# Substitutions in an antibody Fv against a YopX domain protein

The target is a bacterial YopX protein domain-containing protein.

Target sequence: MDKNLNKFIYDRHSNIIFSLQNSRIRGIKFHNKTLTLKPDTLFRYIDNEEKEYTGEICFKNCDLDLCSVLIFNKTLGKGRFMGNAVSLEEFMGSHKDSEFEIITEGYFGNTTTYSGWLWDEGKNPVSAIMYIWNSGNMEYCIDGEI

Starting Fv, with each chain numbered sequentially: VH: QVQLQESGPGLVKPSETLSLTCTVSGFSVGDYMLHWVRQAPGKGLEWLGVISETLPTEYNTPFTSRLTISVDTSKNQFSLKLSSVTAADTAVYYCARGASGEFPHWGQGTLVTVSS VL: EIVLTQSPDFQSVTPKEKVTITCRASQSVGTYLHWYQQKPDQSPKLLIKHASELLSGIPSRFSGSGSGTDFTLTINSLEAEDAATYYCQQYYSDPLTFGQGTKLEIK

Structure prediction before any mutation:
Amino acid sequence: MDKNLNKFIYDRHSNIIFSLQNSRIRGIKFHNKTLTLKPDTLFRYIDNEEKEYTGEICFKNCDLDLCSVLIFNKTLGKGRFMGNAVSLEEFMGSHKDSEFEIITEGYFGNTTTYSGWLWDEGKNPVSAIMYIWNSGNMEYCIDGEI
Amino acid sequence: QVQLQESGPGLVKPSETLSLTCTVSGFSVGDYMLHWVRQAPGKGLEWLGVISETLPTEYNTPFTSRLTISVDTSKNQFSLKLSSVTAADTAVYYCARGASGEFPHWGQGTLVTVSS
Amino acid sequence: EIVLTQSPDFQSVTPKEKVTITCRASQSVGTYLHWYQQKPDQSPKLLIKHASELLSGIPSRFSGSGSGTDFTLTINSLEAEDAATYYCQQYYSDPLTFGQGTKLEIK
């Protein structure tokens, strides 16, 4: 009962309640139609102060077939755009030790977009975009303040 | 197998330029972030800087005017030049591969002594 | 720059004992802290990343904990091969900085 006080349901038509900007997603799991992301930090402004939290982000009723990651091969403005689109399920298998650093967040309808840097085992970081589709709630499960 | 090996002169005179090369195998220098770290005798570790083809080269603040890190993809090497050295620059110098402070791969280290 | 202060600087320890090494940051670094082991005449070896994630191949007797400004490296049952100097290292902000080190010796 008391643990429900740490869960925040996010309406994507409302103002954000936690910012993920500059946080790194270090874990991704999928179970029972729920996609769960584990960022390093969730940020919130309270009384003009930035507060830092640990926790998870859950996407209820998620269809992995509608989720994908675009991974750029070269993004320093040299030559033509190069990259691959992979399913989120494939990304979870092939990049299980990677960190996705979020720079921008987009929320619209049933779509969530995270853009940022993909860090993979000391390789030069590359730009990436993660697309998540879910028809259920988006929820923040907060463990505590840092 | 990922390997890194430092090479260069073990003795450098004060006011001259310290020059080291890291030769790597098992990967291409052009694909990874590469660092120099040093350790003065009996002291702790000091990060010097990082080079990559994706991000700008970064140097630790005390070294920005005297340190140059460069890469030679044709030889699969990267290098360090530290100008205007003093006795305070005497250290074991390591090359390392990694990102965001995470360095799972290090060279063996090479001692450079700055002395007249 | 962020200063990391380790304690103790030096400890003489008996095999099988539990050993605790602390690292205190001059400002919050979140969980962005690594631990390294360095044996005499060897290069540093990454043990624990991101405060508590044990690298593959590192014995389970090693563990890390903490967040913010206070971090702990624990060796639950010391082995003779664990005699080394241990460093914490933050990657919250540039420049990357290391603690001064904690030297463990076997008695």
């Amino acid at each position: 009962m008391d643990k429900n006080l740490n869960k925040f349901i996010y309406d994507r038509h409302s103002n954000i309640i936690f910012s993920l900007q500059n946080s790194r997603i270090r874990g991704i799991k999928f179970h029972n139609k729920t996609l769960t992301l584990k960022p390093d930090t969730l940020f919130r402004y309270i009384d003009n102060e930035e507060k830092e939290y640990t926790g998870e982000i859950c996407f209820k009723n998620c269809d992995l077939d509608l989720c994908s990651v675009l991974i750029f091969n070269k993004t320093l403005g040299k030559g033509r755009f190069m990259g691959n689109a992979v399913s989120l399920e494939e990304f979870m298998g092939s990049h299980k030790d990677s960190e996705f650093e979020i720079i921008t967040e987009g929320y619209f309808g049933n779509t969530t977009t995270y853009s940022g840097w993909l860090w993979d085992e000391g390789k030069n970081p590359v730009s990436a975009i993660m697309y998540i589709w879910n028809s259920g709630n988006m929820e923040y499960c907060i463990d505590g303040e840092i | 197998q990922v390997q890194l090996q430092e090479s260069g002169p073990g003795l450098v005179k004060p006011s001259e330029t310290l020059s080291l090369t890291c030769t790597v195998s098992g990967f291409s220098v052009g694909d990874y972030m590469l660092h120099w770290v040093r350790q003065a005798p009996g002291k702790g570790l000091e990060w010097l800087g990082v080079i990559s083809e994706t991000l700008p080269t970064e140097y630790n603040t005390p070294f920005t005017s005297r340190l140059t890190i460069s890469v030679d993809t044709s030889k699969n090497q990267f290098s360090l030049k530290l100008s205007s050295v003093t006795a305070a620059d005497t250290a074991v110098y390591y090359c390392a591969r990694g990102a965001s402070g995470e360095f799972p791969h290090w060279g063996q280290g090479t001692l450079v002594t700055v002395s007249s | 720059e962020i200063v990391l202060t380790q304690s103790p600087d030096f400890q003489s320890v008996t095999p099988k004992e539990k050993v605790t090494i602390t690292c205190r940051a001059s400002q919050s670094v979140g969980t962005y802290l690594h631990w390294y082991q360095q044996k005499p005449d060897q290069s540093p070896k990454l043990l624990i990343k991101h405060a508590s994630e044990l690298l593959s191949g590192i014995p389970s007797r090693f563990s890390g904990s903490g967040s913010g400004t206070d971090f702990t490296l624990t060796i639950n049952s010391l082995e003779a091969e664990d005699a080394a100097t241990y460093y914490c290292q933050q990657y919250y902000s540039d420049p990357l900085t290391f603690g001064q080190g904690t030297k463990l010796e076997i008695k």

Nothing here is measured in the laboratory: the structures are computed, and each effect is judged by how a prediction model rates the interface.

## 1. Light Y91->R

Light Y91, in CDR-L3, only grazes target R26. With arginine here, the variant scores far below the starting design, which remains the running best. No reliable complex is predicted, so the cause is uncertain, but the site may need tyrosine's shape and hydroxyl.

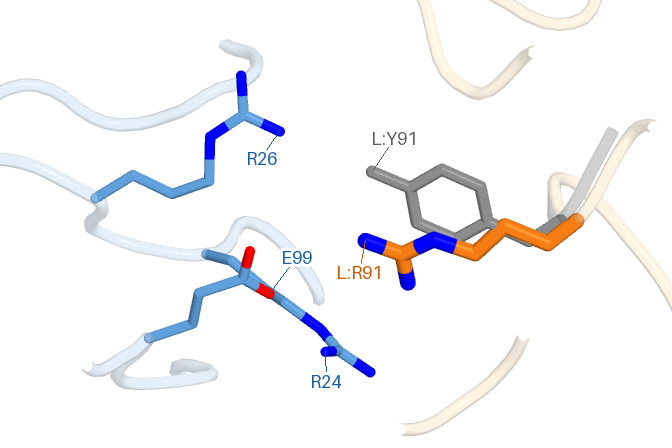
Light Y91->R near target R24, R26 and E99, with the old side chain gray, the new one orange and target residues blue. These views use one predicted model apiece and draw its polar contacts as dashes; only those that persist from model to model count as bonds in the text.

## 2. Heavy P104->G

Heavy P104, in CDR-H3, makes no consistent contact with the target. The predicted effect of glycine is positive, and this variant becomes the running best. Glycine has no lasting contact either, so contacts do not explain the gain. Removing proline's backbone constraint may help the loop settle.

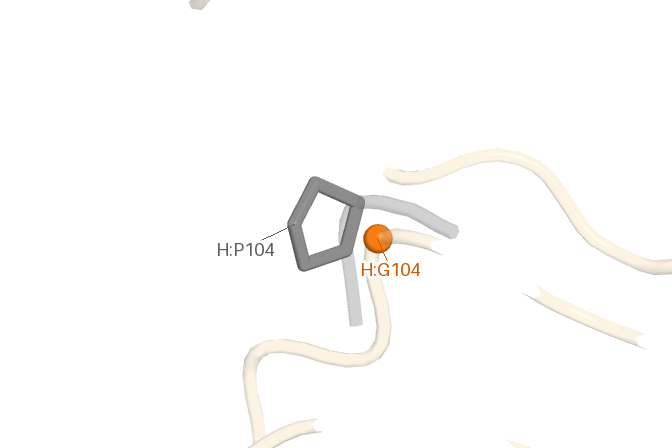
Heavy P104->G, with no target residue close enough to draw.

## 3. Heavy Y32->H, L55->W and A99->S

Heavy Y32 (CDR-H1) rests against target G122 and K123, heavy L55 (CDR-H2) against target W117 and P125, and heavy A99 (CDR-H3) against target W119 and G122. The variant scores below the running best.

All three positions keep their partners, while heavy W55 adds target W119 and heavy S99 hydrogen-bonds to the target G122 backbone. However, heavy T54 loses its hold on target N124 and P125. That loss may outweigh the additions, though no single substitution can be blamed.

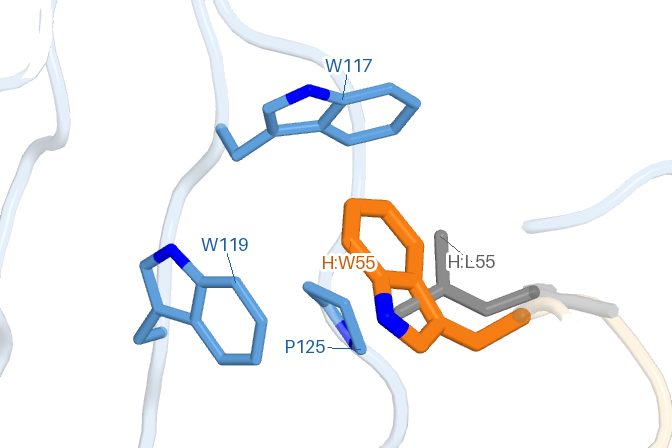
Heavy L55->W beside target W117, W119 and P125.

## 4. Heavy Y32->N and L55->M

These substitutions replace the ring lying on target G122 and K123 and the leucine touching target W117 and P125. The variant is expected to be a weaker binder than the running best. Methionine preserves leucine's contacts, but asparagine reaches only target G122, and heavy D31 and E53 each lose a hydrogen bond to target N124. Poorer coverage of this target loop is a plausible cause.

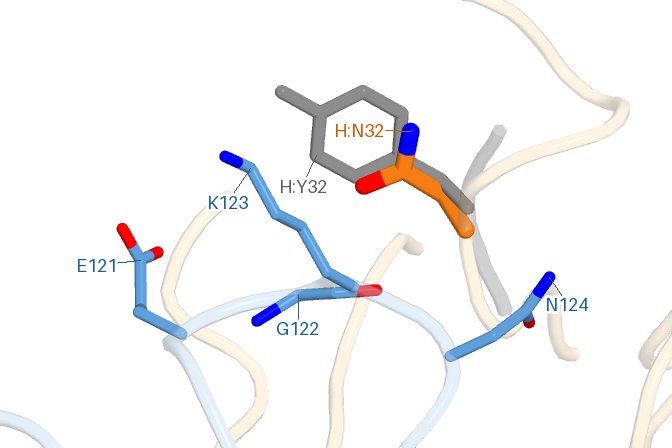
Heavy Y32->N beside target E121, G122, K123 and N124.

## 5. Heavy T54->W

Heavy T54, in CDR-H2, sits against target N124 and hydrogen-bonds to the target P125 backbone. The predicted effect of tryptophan is strongly negative. The model cannot place the Fv with confidence, perhaps because the indole is too bulky for this space.

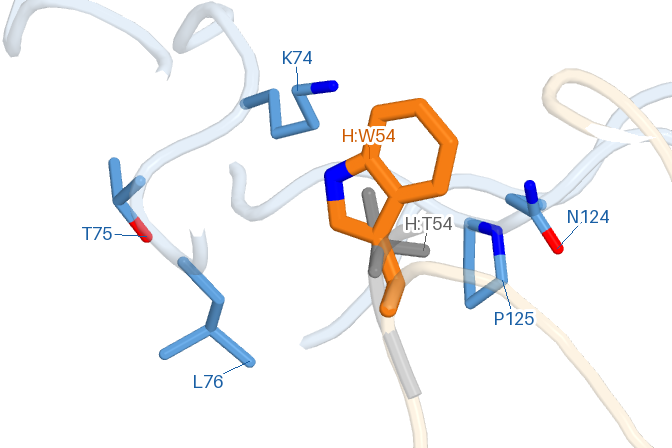
Heavy T54->W among target K74, T75, L76, N124 and P125.

## 6. Light Y91->L

In the running best, light Y91 hydrogen-bonds to target R26. The leucine variant is expected to be a much weaker binder and has no dependable pose. Since a neutral replacement fares badly, as arginine does, losing the tyrosine probably matters regardless of charge.

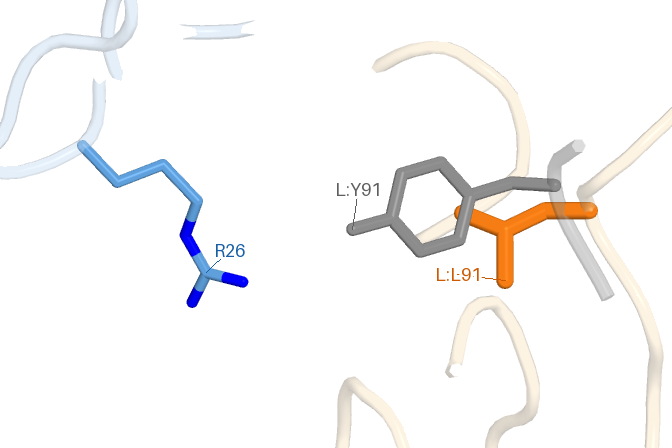
Light Y91->L next to target R26.

## 7. Heavy M33->Y, light S28->P and light Y32->H

Heavy M33 (CDR-H1) nestles against target W119 and P125 and shares a backbone hydrogen bond with target G122. In CDR-L1, light S28 brushes target E52, and light Y32 touches and hydrogen-bonds to target D40. The variant scores far below the running best, with no reliable contacts to inspect. Disturbing both chains' footholds may be responsible, but the effects cannot be separated.

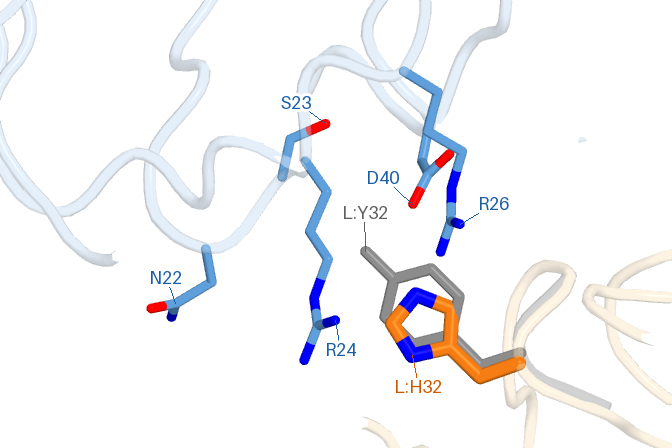
Light Y32->H, laid onto the earlier design's pose, near target N22, R24, R26 and D40.

## 8. Heavy Y32->R, light S28->R and light Y32->K

Basic side chains replace heavy Y32 on target G122 and K123, light S28 near target E52, and light Y32 on target D40. The predicted effect is negative and large.

Light R28 forms a salt bridge with target E52 and contacts target I146, while heavy R32 keeps tyrosine's partners. Yet light K32 sits near target R24 without engaging target D40, and heavy M33 loses its backbone bond to target G122. These losses may cost more than the new contacts return.

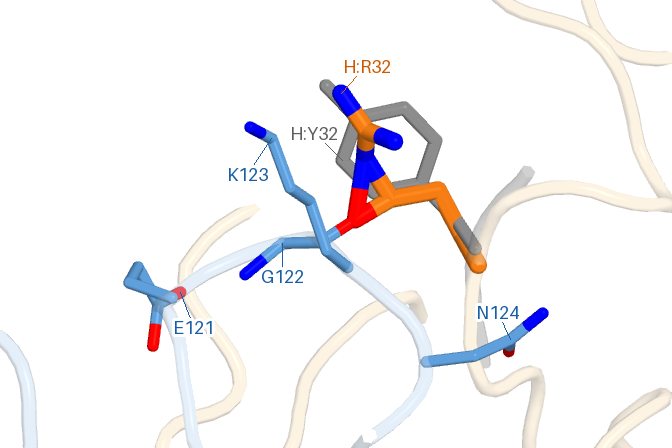
Heavy Y32->R alongside target E121, G122, K123 and N124.

## 9. Heavy Y32->F, M33->Q and E53->N

Heavy Y32 and M33 together cover target W119, G122, K123 and P125. Heavy E53 (CDR-H2) touches target K78 and bonds through its backbone to target N124. This variant scores far below the running best and yields no trustworthy complex. Polar glutamine may suit the tryptophan and proline surface poorly, although it is not tested alone.

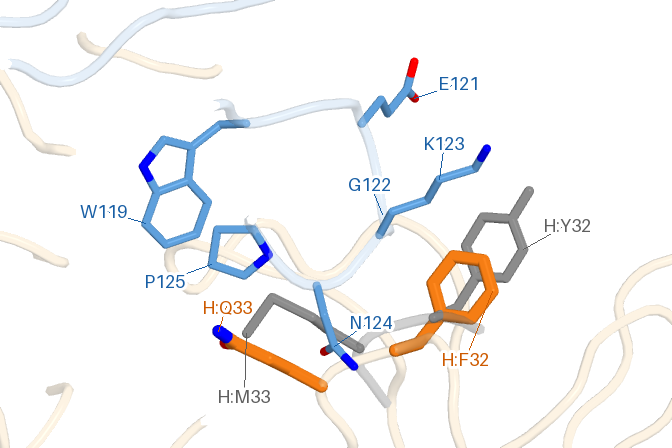
Heavy M33->Q and Y32->F with target W119 and E121 through P125.

## 10. Heavy L55->D

Heavy L55 lies against target W117 and P125. With aspartate, the Fv is expected to be a far weaker binder than the running best. Its placement is uncertain, but a carboxylate would probably shed water here without finding a compensating partner.

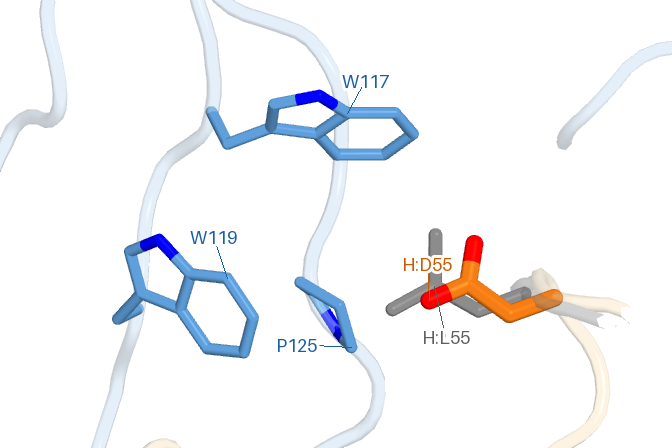
Heavy L55->D, laid onto the earlier design's pose, beside target W117, W119 and P125.

## 11. Heavy S52->G and light Y91->K

Heavy S52 (CDR-H2) has marginal contact with target N124, and light Y91 hydrogen-bonds to target R26. The pair has a strongly negative predicted effect, and no convincing pose emerges. Variants 1 and 6 suggest that removing the tyrosine could suffice, leaving glycine's effect unknown.

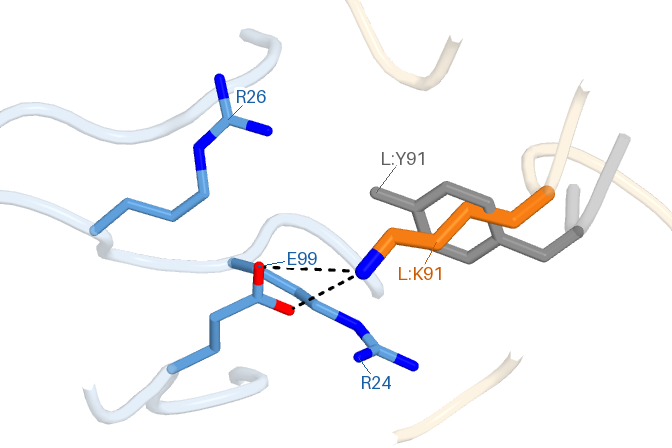
Light Y91->K near target R24, R26 and E99.

## 12. Heavy T54->G, light Y32->R and light L55->Q

Heavy T54 contacts target N124 and P125, light Y32 engages target D40, and light L55 (CDR-L2) has no regular target partner. The variant scores far above the running best and replaces it, carrying all three substitutions forward.

Light R32 forms a salt bridge with target D40 and a hydrogen bond to the target N22 backbone, despite lying near the positive target R24. Heavy G54 skims target T75, heavy S52 gains a hydrogen bond to target N124, and light Q55 remains unengaged. Arginine's reach and glycine's small size may both help, but neither is isolated.

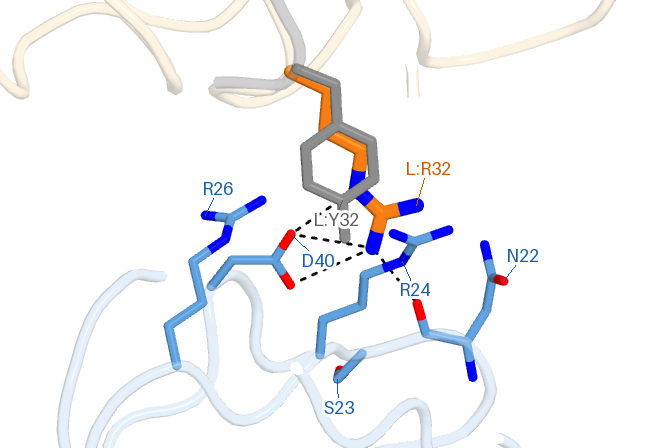
Light Y32->R among target N22, S23, R24, R26 and D40.

## 13. Light G30->I and Y92->R

Light G30 (CDR-L1) scarcely reaches target E52 and I146, and light Y92 (CDR-L3) only grazes target E52. The variant is expected to be a stronger binder and becomes the running best. Light I30 fits against target D40 and T41, while light R92 forms salt bridges with target E50 and E52. Added packing, charge complementarity or both could explain the gain.

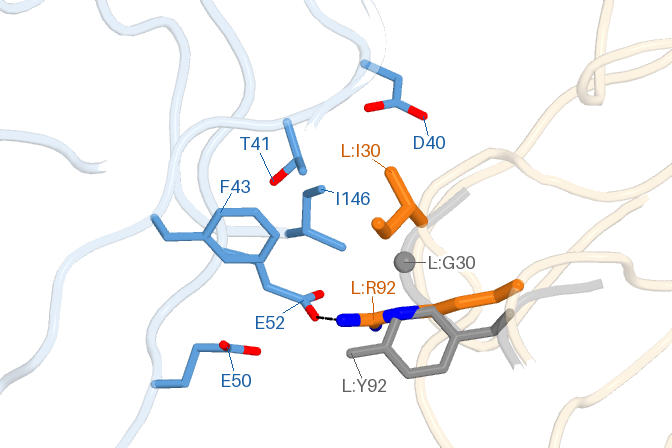
Light G30->I and Y92->R with target D40, T41, F43, E50, E52 and I146.

## 14. Heavy Y32->L and light I30->F

Heavy Y32 covers target G122 and K123, and light I30 meets target D40 and T41. The result scores far below the running best. Leucine hardly reaches the target loop. Phenylalanine touches target T41, F43, E52 and I146 but leaves D40, and light R92 loses its salt bridge to target E50. Either chain's change could account for the decline.

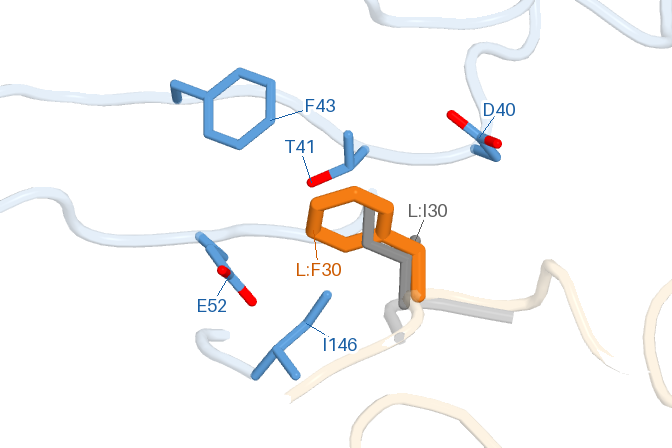
Light I30->F among target D40, T41, F43, E52 and I146.

## 15. Light R32->N and Y91->K

Light R32 engages target N22, R24 and D40, while light Y91 now hydrogen-bonds to target E99. Relative to the running best, the predicted effect is strongly negative. Asparagine bonds to target R26 but gives up arginine's contacts. Lysine pairs with target E99 yet lies close to target R24 and R26. The new salt bridge apparently cannot make up for the two lost side chains.

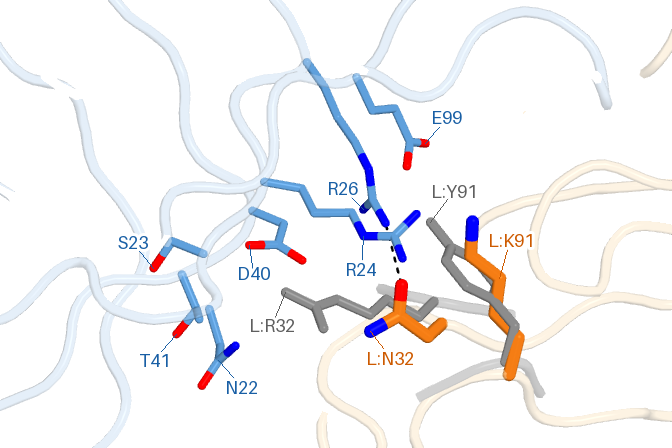
Light R32->N and Y91->K near target N22, R24, R26, D40 and E99.

## 16. Heavy G30->S and E53->D

Heavy G30 (CDR-H1) hydrogen-bonds through its backbone to target N124, which heavy E53 now only brushes. The predicted effect is neutral, and the running best is retained. Both new residues make backbone bonds to target N124, and heavy D31 gains one, while heavy S52 loses its bond there. These exchanges may roughly cancel.

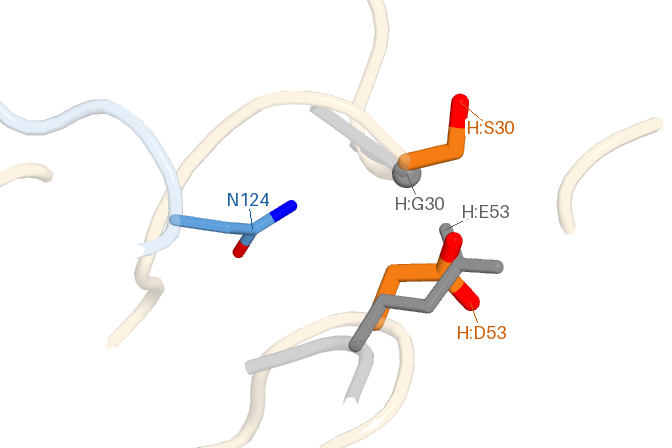
Heavy G30->S and E53->D beside target N124.

## The best design and what the predictions favor

Variant 13 is the best overall and scores far above the start, with a confidently predicted interface. It carries heavy T54->G and P104->G, and light G30->I, Y32->R, L55->Q and Y92->R.

Final sequence: VH: QVQLQESGPGLVKPSETLSLTCTVSGFSVGDYMLHWVRQAPGKGLEWLGVISEGLPTEYNTPFTSRLTISVDTSKNQFSLKLSSVTAADTAVYYCARGASGEFGHWGQGTLVTVSS VL: EIVLTQSPDFQSVTPKEKVTITCRASQSVITRLHWYQQKPDQSPKLLIKHASELQSGIPSRFSGSGSGTDFTLTINSLEAEDAATYYCQQYRSDPLTFGQGTKLEIK

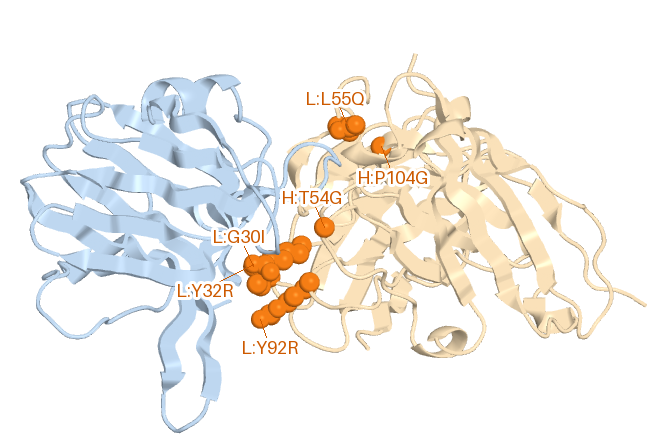
The final complex, with the target pale blue, the binder pale orange and side chains that differ from the start as orange spheres.

On the heavy chain, the predictions favor a close fit to the target segment from W119 to P125. This means tyrosine at heavy 32, nonpolar methionine and leucine at heavy 33 and 55, and CDR-H1 backbone hydrogen bonds to target G122 and N124. A small residue suits heavy 54, and glycine is preferred to proline at heavy 104.

On the light chain, they favor arginines at 32 and 92, facing target D40 and target E50 and E52 respectively, with isoleucine at light 30 and tyrosine at light 91. The preferences at heavy 32 and 33 and light 30, 32 and 92 rest on combined substitutions and are less certain.

The clearest things to avoid, each computed in isolation, are tryptophan at heavy 54, aspartate at heavy 55, and arginine or leucine at light 91. Added positive charge appears useful where it reaches a target carboxylate while preserving the surrounding packing and backbone bonds.